# Fitting a nanobody to an NTF2 family protein

A phenylalanine sits on a strand of this target, near a lysine, offering an aromatic surface beside a positive charge. The protein belongs to the nuclear transport factor 2 family and comes from Sphingomonadaceae, and our binder is a nanobody. All structures and binding effects here are computed, and none has been checked by experiment.

Target sequence: MTDEQQISRLRDLYAETFDSRDSAAFAQLFADNGELVVPGGKAFAGHEKLARLVASMPENGSRHIPIDVEVVVEGTAARCRGPYRMEIGETVQTGIYDDTFVRTADGWRIARREIIPEG

Starting nanobody: QVQLVESGGGSVQAGGSLRLSCAASGSTISENIMAWFRQAPGKGREGVAVILANLPGWDAVKGRFTISQDNAKNTLYLQMNSLKPEDTAMYYCAALASDDDFVFSLSEEDYAYWGQGTQVTVSS

Co-folded model of the target and the binder:
């Protein structure tokens, strides 16, 4: 797989593991010091906090809708900025994921995802 | 010292909609787990929706309620659709005590700050 394909797969796995509450698999998508930044600026950094966040969320039947985005790879770093869409029953949440990625010895990992809600 | 003030309650016929608001002060709602609870007559408080910072929220009523927030106005919302008589209750806005180890909870004992409540009455 190309670097772009590996990174696209990380984005898919983020959605799958989040939606299924597979907290251990979710955390492993991030680099060791990787972080998820929620609206308002709070950061959940590192595998322990990331796994705890996802593990605590109740099951709600959420489903991320796939949206194609362009990935820019520059050596061992990459970035991607694009929309997200999530459906929970008849409710829809949208916004922008502003992502950076890093290539580690074990492959590509999410370095930082910032969630920017539509508003 | 978080202060929470609910509004938007009222009476509505079954099938109708209401939007509740919770104005917060003394803390930034995007830095807290925020929830709506409700208490029907003769029952304990039960969690009905929970959110952190516009991450996908959760509701106990299978998609009929949508929790959201407007960070610029420091205000939490509960959009209630397809209302049923069993939704009749006093609705409370609540905030988890601020710390670095935020986890979602539907247990009222985990919430440190509460509003006074707003009554929702759904007639058949």
């Amino acid at each position: 797989m190309t670097d772009e394909q590996q990174i696209s797969r990380l984005r898919d796995l983020y959605a799958e593991t989040f939606d299924s509450r597979d907290s251990a698999a979710f955390a492993q998508l991030f680099a060791d010091n990787g972080e998820l930044v929620v609206p308002g600026g709070k950061a959940f950094a590192g595998h322990e906090k990331l796994a705890r966040l996802v593990a605590s969320m109740p099951e709600n039947g959420s489903r991320h809708i796939p949206i194609d985005v362009e990935v820019v790879v520059e050596g061992t770093a990459a970035r991607c900025r694009g929309p997200y869409r999530m459906e929970i029953g008849e409710t829809v949440q949208t916004g922008i994921y502003d992502d950076t990625f890093v290539r580690t010895a074990d492959g590509w990992r999410i370095a930082r995802r910032e969630i920017i809600p539509e508003g | 010292q978080v202060q929470l003030v609910e509004s938007g309650g009222g009476s509505v016929q079954a099938g109708g909609s209401l939007r509740l608001s919770c104005a917060a002060s003394g803390s930034t709602i995007s830095e807290n787990i925020m929830a709506w609870f409700r208490q029907a007559p003769g029952k304990g408080r039960e969690g009905v929706a929970v959110i952190l910072a516009n991450l996908p929220g959760w509701d106990a009523v299978k998609g009929r309620f949508t929790i959201s927030q407007d960070n610029a106005k420091n205000t939490l919302y509960l959009q209630m659709n397809s209302l049923k008589p069993e939704d009749t209750a006093m609705y409370y806005c609540a905030a988890l005590a601020s710390d670095d180890d935020f986890v979602f909870s539907l247990s009222e004992e985990d919430y440190a700050y509460w509003g006074q409540g707003t009554q929702v009455t759904v007639s058949s």

Numbering runs sequentially along each chain, with no antibody scheme. The nanobody starts out binding mainly through its CDR2 and CDR3 loops. Each variant is built on and compared with the best design so far, the parent sequence.

## 1. P56I and W58Y

In CDR2, Pro56 rests against target Phe18, Met86 and Ile88. Trp58 lies on target Pro58 and Asn60 and hydrogen-bonds to the Glu59 backbone. With both replaced, predicted binding is improved, and the edits are kept.

Ile56 holds on to target Ile88 and takes over from Gly57 in making a backbone hydrogen bond to target Asn60, while Tyr58 only grazes the surface. Binder Asn54 gains a backbone hydrogen bond to target Gln93. Removing proline's constraint may let the loop settle, though neither edit is tested alone.

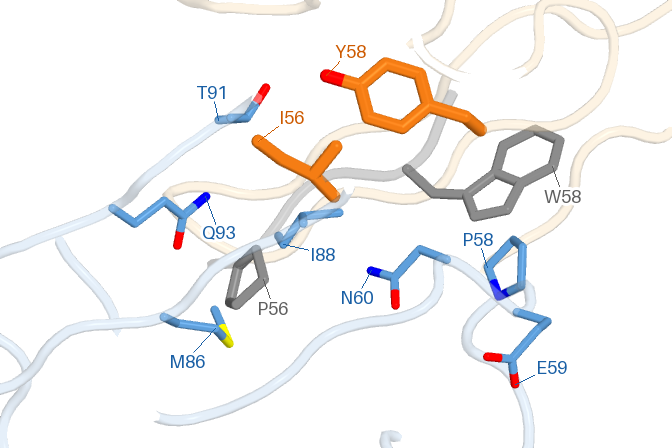
P56I and W58Y, with old side chains in gray, new ones in orange and target residues, including Asn60 and Ile88, in blue. These views use one predicted model apiece and draw its polar contacts as dashes; some don't hold up in repeat predictions, and the text doesn't count them.

## 2. L52Y

Leu52 in CDR2 contacts target Phe44. Tyrosine here is computed to be favorable and joins the parent sequence.

The ring lies against target Lys42, which also gains a hydrogen bond involving backbone with binder Asp99. An aromatic face suits lysine's long, positively tipped chain, which may outweigh lost CDR3 contacts, including the salt bridge from Asp101 to target Arg52.

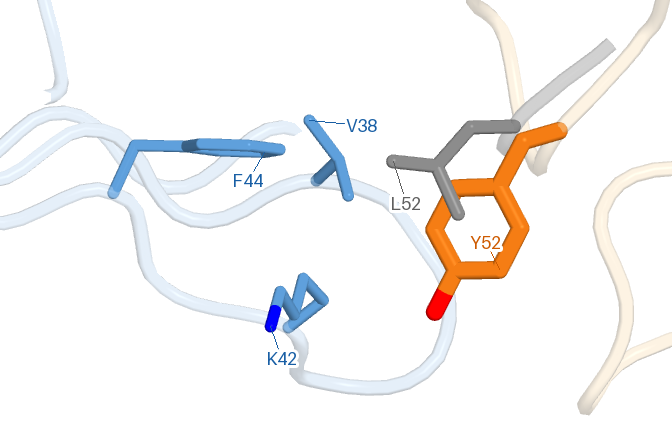
L52Y beside target Val38, Lys42 and Phe44.

## 3. F102I, V103L and F104V

In CDR3, Phe102 touches target Lys42, Phe44 and Leu53, Val103 has no stable partner, and Phe104 covers target Met57 and Pro58. The variant is predicted to bind worse and is dropped.

Leu103 reaches target Arg52 and Ser56, but Ile102 loses steady contact and Val104 retains only Met57. Shrinking both aromatics at once may sacrifice too much packing in this parent.

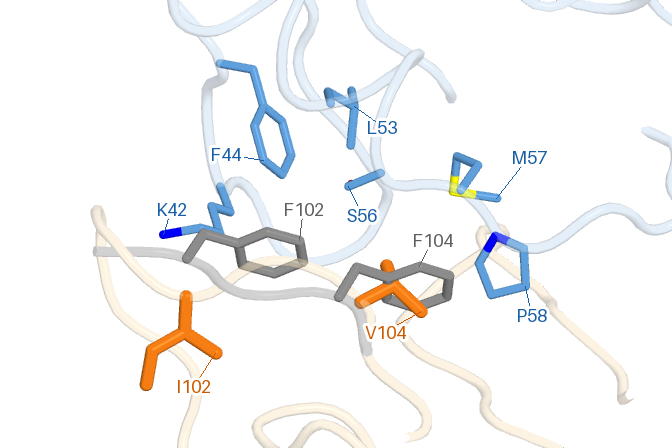
F104V and F102I near target Lys42, Phe44, Met57 and Pro58.

## 4. I33V, F104V and S107K

Ile33 in CDR1 and Ser107 in CDR3 have no lasting target contact, while Phe104 sits on target Met57 and Pro58. Predicted affinity is higher, so all three edits carry forward.

Val104 nestles against target Leu53 and Met57 and makes backbone hydrogen bonds with Ser56 and Met57. A smaller side chain plausibly lets the main chain approach. Val33 and Lys107 stay off the target, but indirect contributions cannot be excluded.

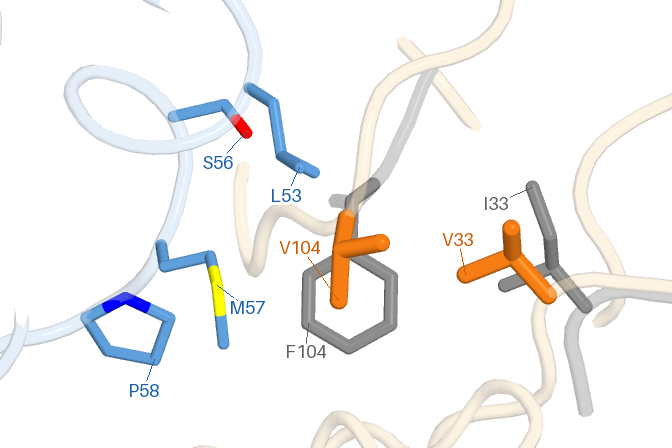
F104V and I33V, with target Leu53, Ser56, Met57 and Pro58.

## 5. A53K, L96Y, F102I and D110E

Ala53 in CDR2 meets target Val38 and Pro39, and Phe102 meets target Lys42 and Phe44. Leu96 and Asp110 in CDR3 have no steady partners. This combination is predicted to bind better and becomes the parent sequence.

Lys53 keeps alanine's partners, Ile102 touches just Phe44, and Tyr96 and Glu110 remain out of contact. Val104 loses its hydrogen bond to target Met57. The contacts do not explain the gain.

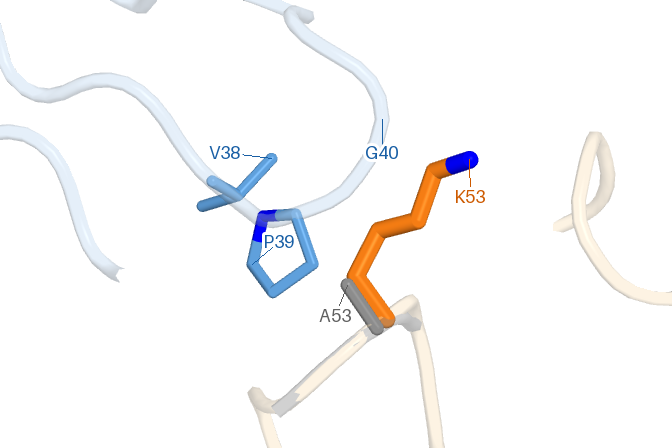
A53K next to target Val38, Pro39 and Gly40.

## 6. Y52F, G57P, D99E and V103T

Tyr52 now spans target Lys42 and Phe44, and Gly57 brushes target Pro58 and Asn60. Asp99 hydrogen-bonds to target Lys42, and Val103 leans on target Arg52 and Ser56. Predicted binding is sharply reduced, and the parent stays.

No reliable pose emerges. Proline could strain CDR2 where glycine was flexible, but any of the edits may be responsible.

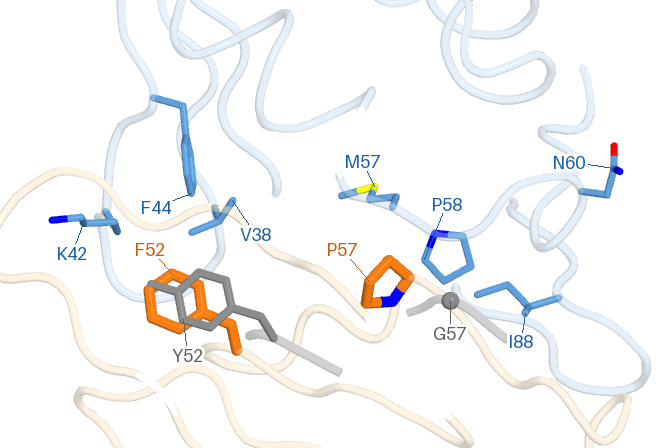
Y52F and G57P among target Lys42, Phe44, Pro58 and Asn60.

## 7. I56P, I102F and V104M

Ile56 touches target Ile88, Ile102 touches target Phe44, and Val104 sits against target Leu53, Ser56 and Met57. The edits are computed to be strongly unfavorable and are discarded.

The model finds no convincing placement. Two edits restore starting residues, which suggests that a residue's value depends on its neighbors, although the longer Met104 might be the problem instead.

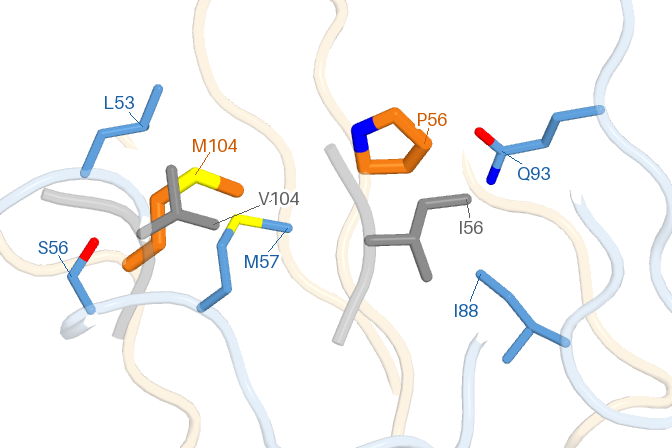
V104M and I56P, with target Leu53, Met57 and Ile88.

## 8. Y52F, K53A, N54G and I102Y

Tyr52 and Ile102 share target Phe44, with Tyr52 also on Lys42, and Lys53 covers target Val38 and Pro39. Asn54 contacts target Pro39 and Ile115 and hydrogen-bonds to Gln93. Predicted affinity is much lower, leaving the parent in place.

Phe52 and Ala53 keep the same partners, and Tyr102 adds target Lys42. Gly54 preserves the backbone hydrogen bond but loses the packing, and binder Leu55 leaves target Phe18. A looser CDR2 is one plausible cause.

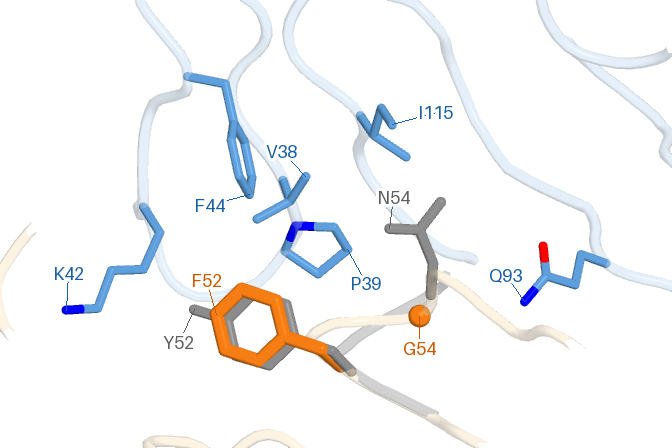
N54G and Y52F near target Pro39, Lys42, Phe44 and Ile115.

## 9. E31N

Glu31 in CDR1 makes no steady contact with the target. With asparagine there, predicted binding is essentially unchanged, and the edit is not kept.

Asn31 is equally uninvolved, so this charge seems to matter little. Val104 regains its backbone hydrogen bond to target Met57 without clear benefit.

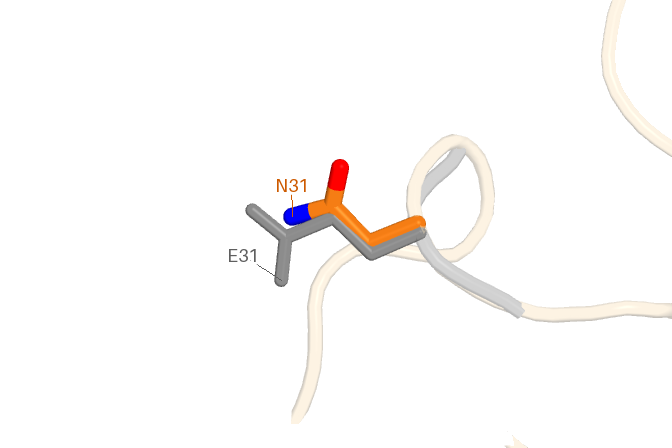
E31N, with no target residue near enough to draw.

## 10. S98D and V103L

Ser98 in CDR3 skims target Lys42, and Val103 rests on target Arg52 and Ser56. Predicted affinity stays about level, so the parent is retained.

Asp98 also only skims the lysine, forming no salt bridge. Leu103 keeps valine's partners, suggesting that either aliphatic side chain fits.

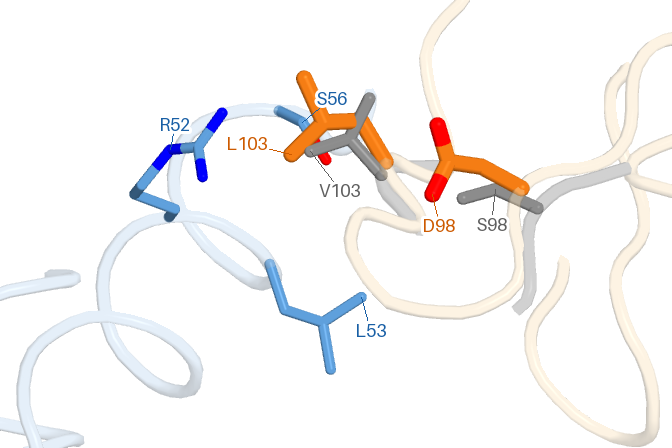
V103L and S98D, with target Arg52, Leu53 and Ser56.

## 11. Y52M, I56L and Y58V

Tyr52 lies across target Lys42 and Phe44, while Ile56 and Tyr58 both contact target Ile88. The variant is predicted to bind far worse and is set aside.

Its pose is uncertain. The replacements are all hydrophobic, but two rings are gone, so CDR2 may need shape as well as a nonpolar surface.

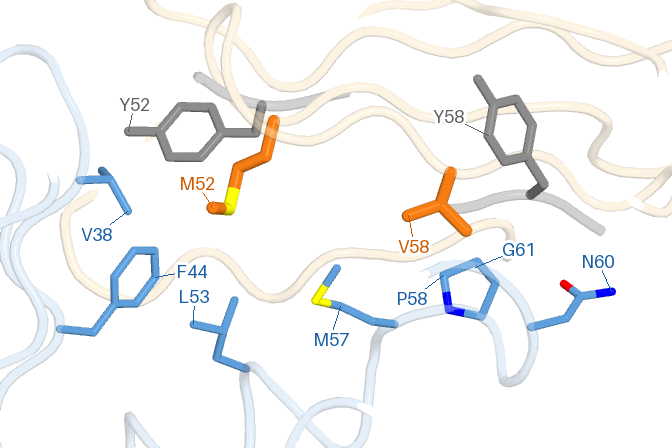
Y58V and Y52M laid onto the parent's pose, near target Phe44, Pro58 and Asn60.

## 12. Y52F, N54F and I56P

These CDR2 edits replace Tyr52 on target Lys42 and Phe44, Asn54 on target Pro39, Ile115 and Gln93, and Ile56 on target Ile88. Predicted binding is greatly reduced, and none is kept.

The nanobody shifts. Phe54 takes over target Lys42 and Phe44, Phe52 moves to target Leu53, Met57 and Pro58, and Lys53 leaves target Val38 and Pro39. The new ring at 54 may favor a different, poorer fit.

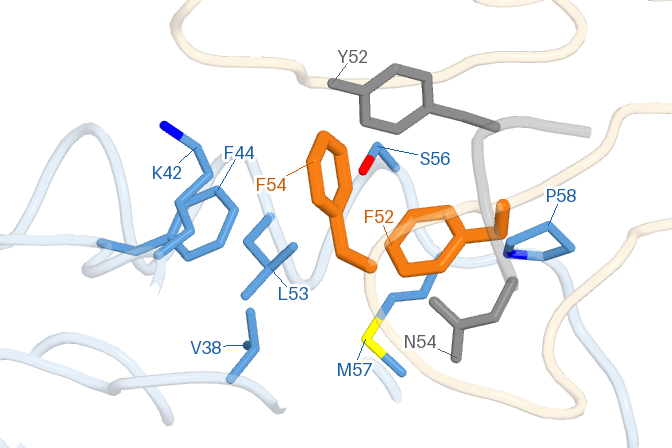
N54F and Y52F, with the old binder laid onto the new pose, near target Lys42, Phe44 and Met57.

## 13. V50Y, L55F, I102V and V104I

In CDR2, Val50 touches target Pro58, and Leu55 sits among target Phe18, Val38, Phe44, Leu53 and Met57. Ile102 meets target Phe44, and Val104 meets target Leu53, Ser56 and Met57. The set is computed to be highly unfavorable and is dropped.

Tyr50 and Ile104 keep their partners, but Phe55 and Val102 both lose Phe44. The binder's Tyr52 and Asp99 release target Lys42, and the parent's salt bridge from Asp101 to target Arg52 breaks. Added bulk may pry this side open, despite new contacts with target Thr91.

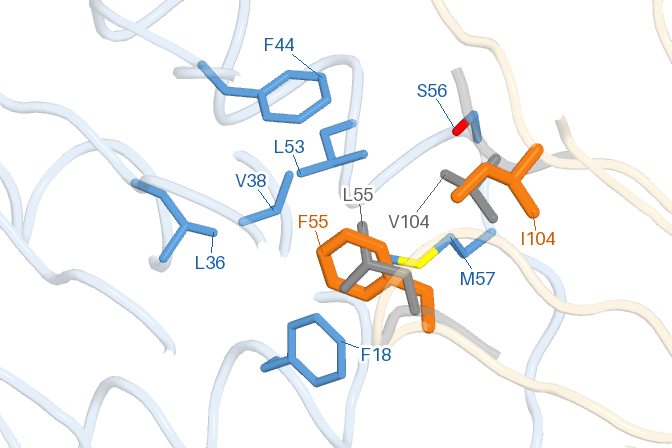
L55F and V104I amid target Phe18, Val38, Phe44, Leu53 and Met57.

## 14. Y52S, D100T and V103D

Tyr52 covers target Lys42 and Phe44, Asp100 makes a backbone hydrogen bond with target Lys49, and Val103 contacts target Arg52 and Ser56. Predicted affinity is far lower, so the parent stands.

No dependable pose is found. Serine cannot cover what a ring did, and aspartate at 103 may be a poor substitute for nonpolar packing, even beside an arginine.

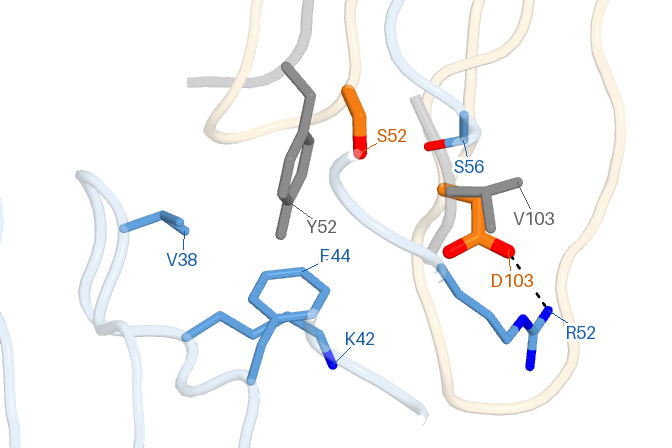
Y52S and V103D near target Lys42, Phe44, Arg52 and Ser56.

## 15. Y58F, D99Y and D100R

Tyr58 rests on target Ile88, while Asp99 and Asp100 have backbone hydrogen bonds with target Lys42 and Lys49. The variant is predicted to bind much worse and is not kept.

Its placement is unresolved. Removing two acids and adding an arginine probably suits this positively charged patch poorly.

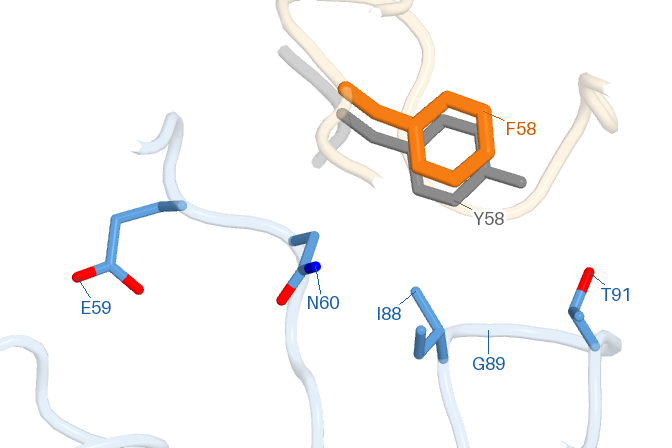
Y58F beside target Asn60, Ile88 and Thr91.

## 16. Y58W, D99V and L106R

Tyr58 contacts target Ile88, Asp99 hydrogen-bonds to target Lys42, and Leu106 in CDR3 lies on target Pro58. Predicted binding is steeply reduced, and the parent remains.

Again there is no trustworthy pose. Losing an acid near lysine and placing a charge against proline are both plausible costs.

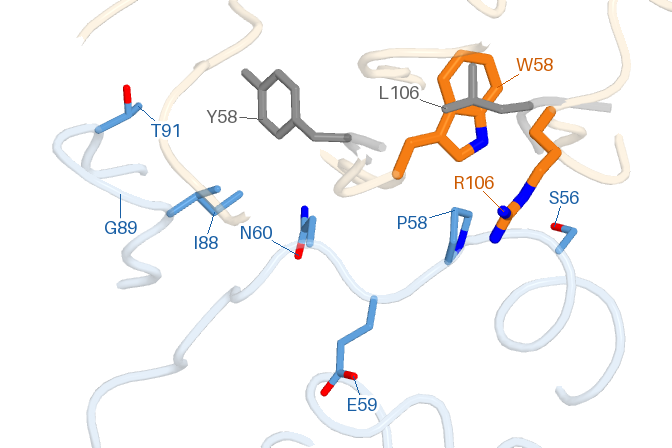
Y58W and L106R, with target Pro58, Asn60 and Ile88.

## What this target wants

The best design is variant 5, predicted to bind far better than the start. Its confidently modeled interface comes with ten edits: I33V, L52Y, A53K, P56I, W58Y, L96Y, F102I, F104V, S107K and D110E.

Final nanobody: QVQLVESGGGSVQAGGSLRLSCAASGSTISENVMAWFRQAPGKGREGVAVIYKNLIGYDAVKGRFTISQDNAKNTLYLQMNSLKPEDTAMYYCAAYASDDDIVVSLKEEEYAYWGQGTQVTVSS

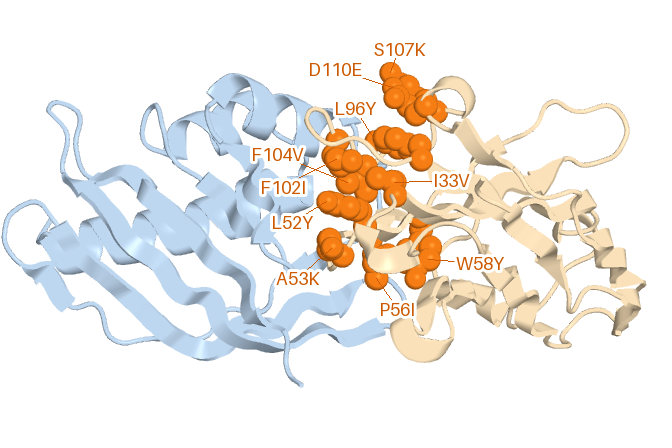
The final complex, with the target in pale blue, the binder in pale orange and changed side chains as orange spheres.

In CDR2, the predictions favor tyrosine at 52 against target Lys42 and Phe44, the only gain traced to a single edit. They also favor Leu55 in the hydrophobic patch, Asn54 by target Pro39 and Gln93, and Ile56 and Tyr58 on target Ile88.

In CDR3, they favor aspartates at 99 to 101, facing target Lys42, Lys49 and Arg52. Aliphatic residues follow: isoleucine at 102, valine or leucine at 103, and a compact valine at 104 whose backbone can reach target Ser56.

The predictions argue against replacing Tyr52 or Asn54, putting proline at 56 or 57, adding bulk at 50 and 55, and removing the CDR3 acids. Each of those changes came with other edits, so these warnings apply most firmly to the combinations tried.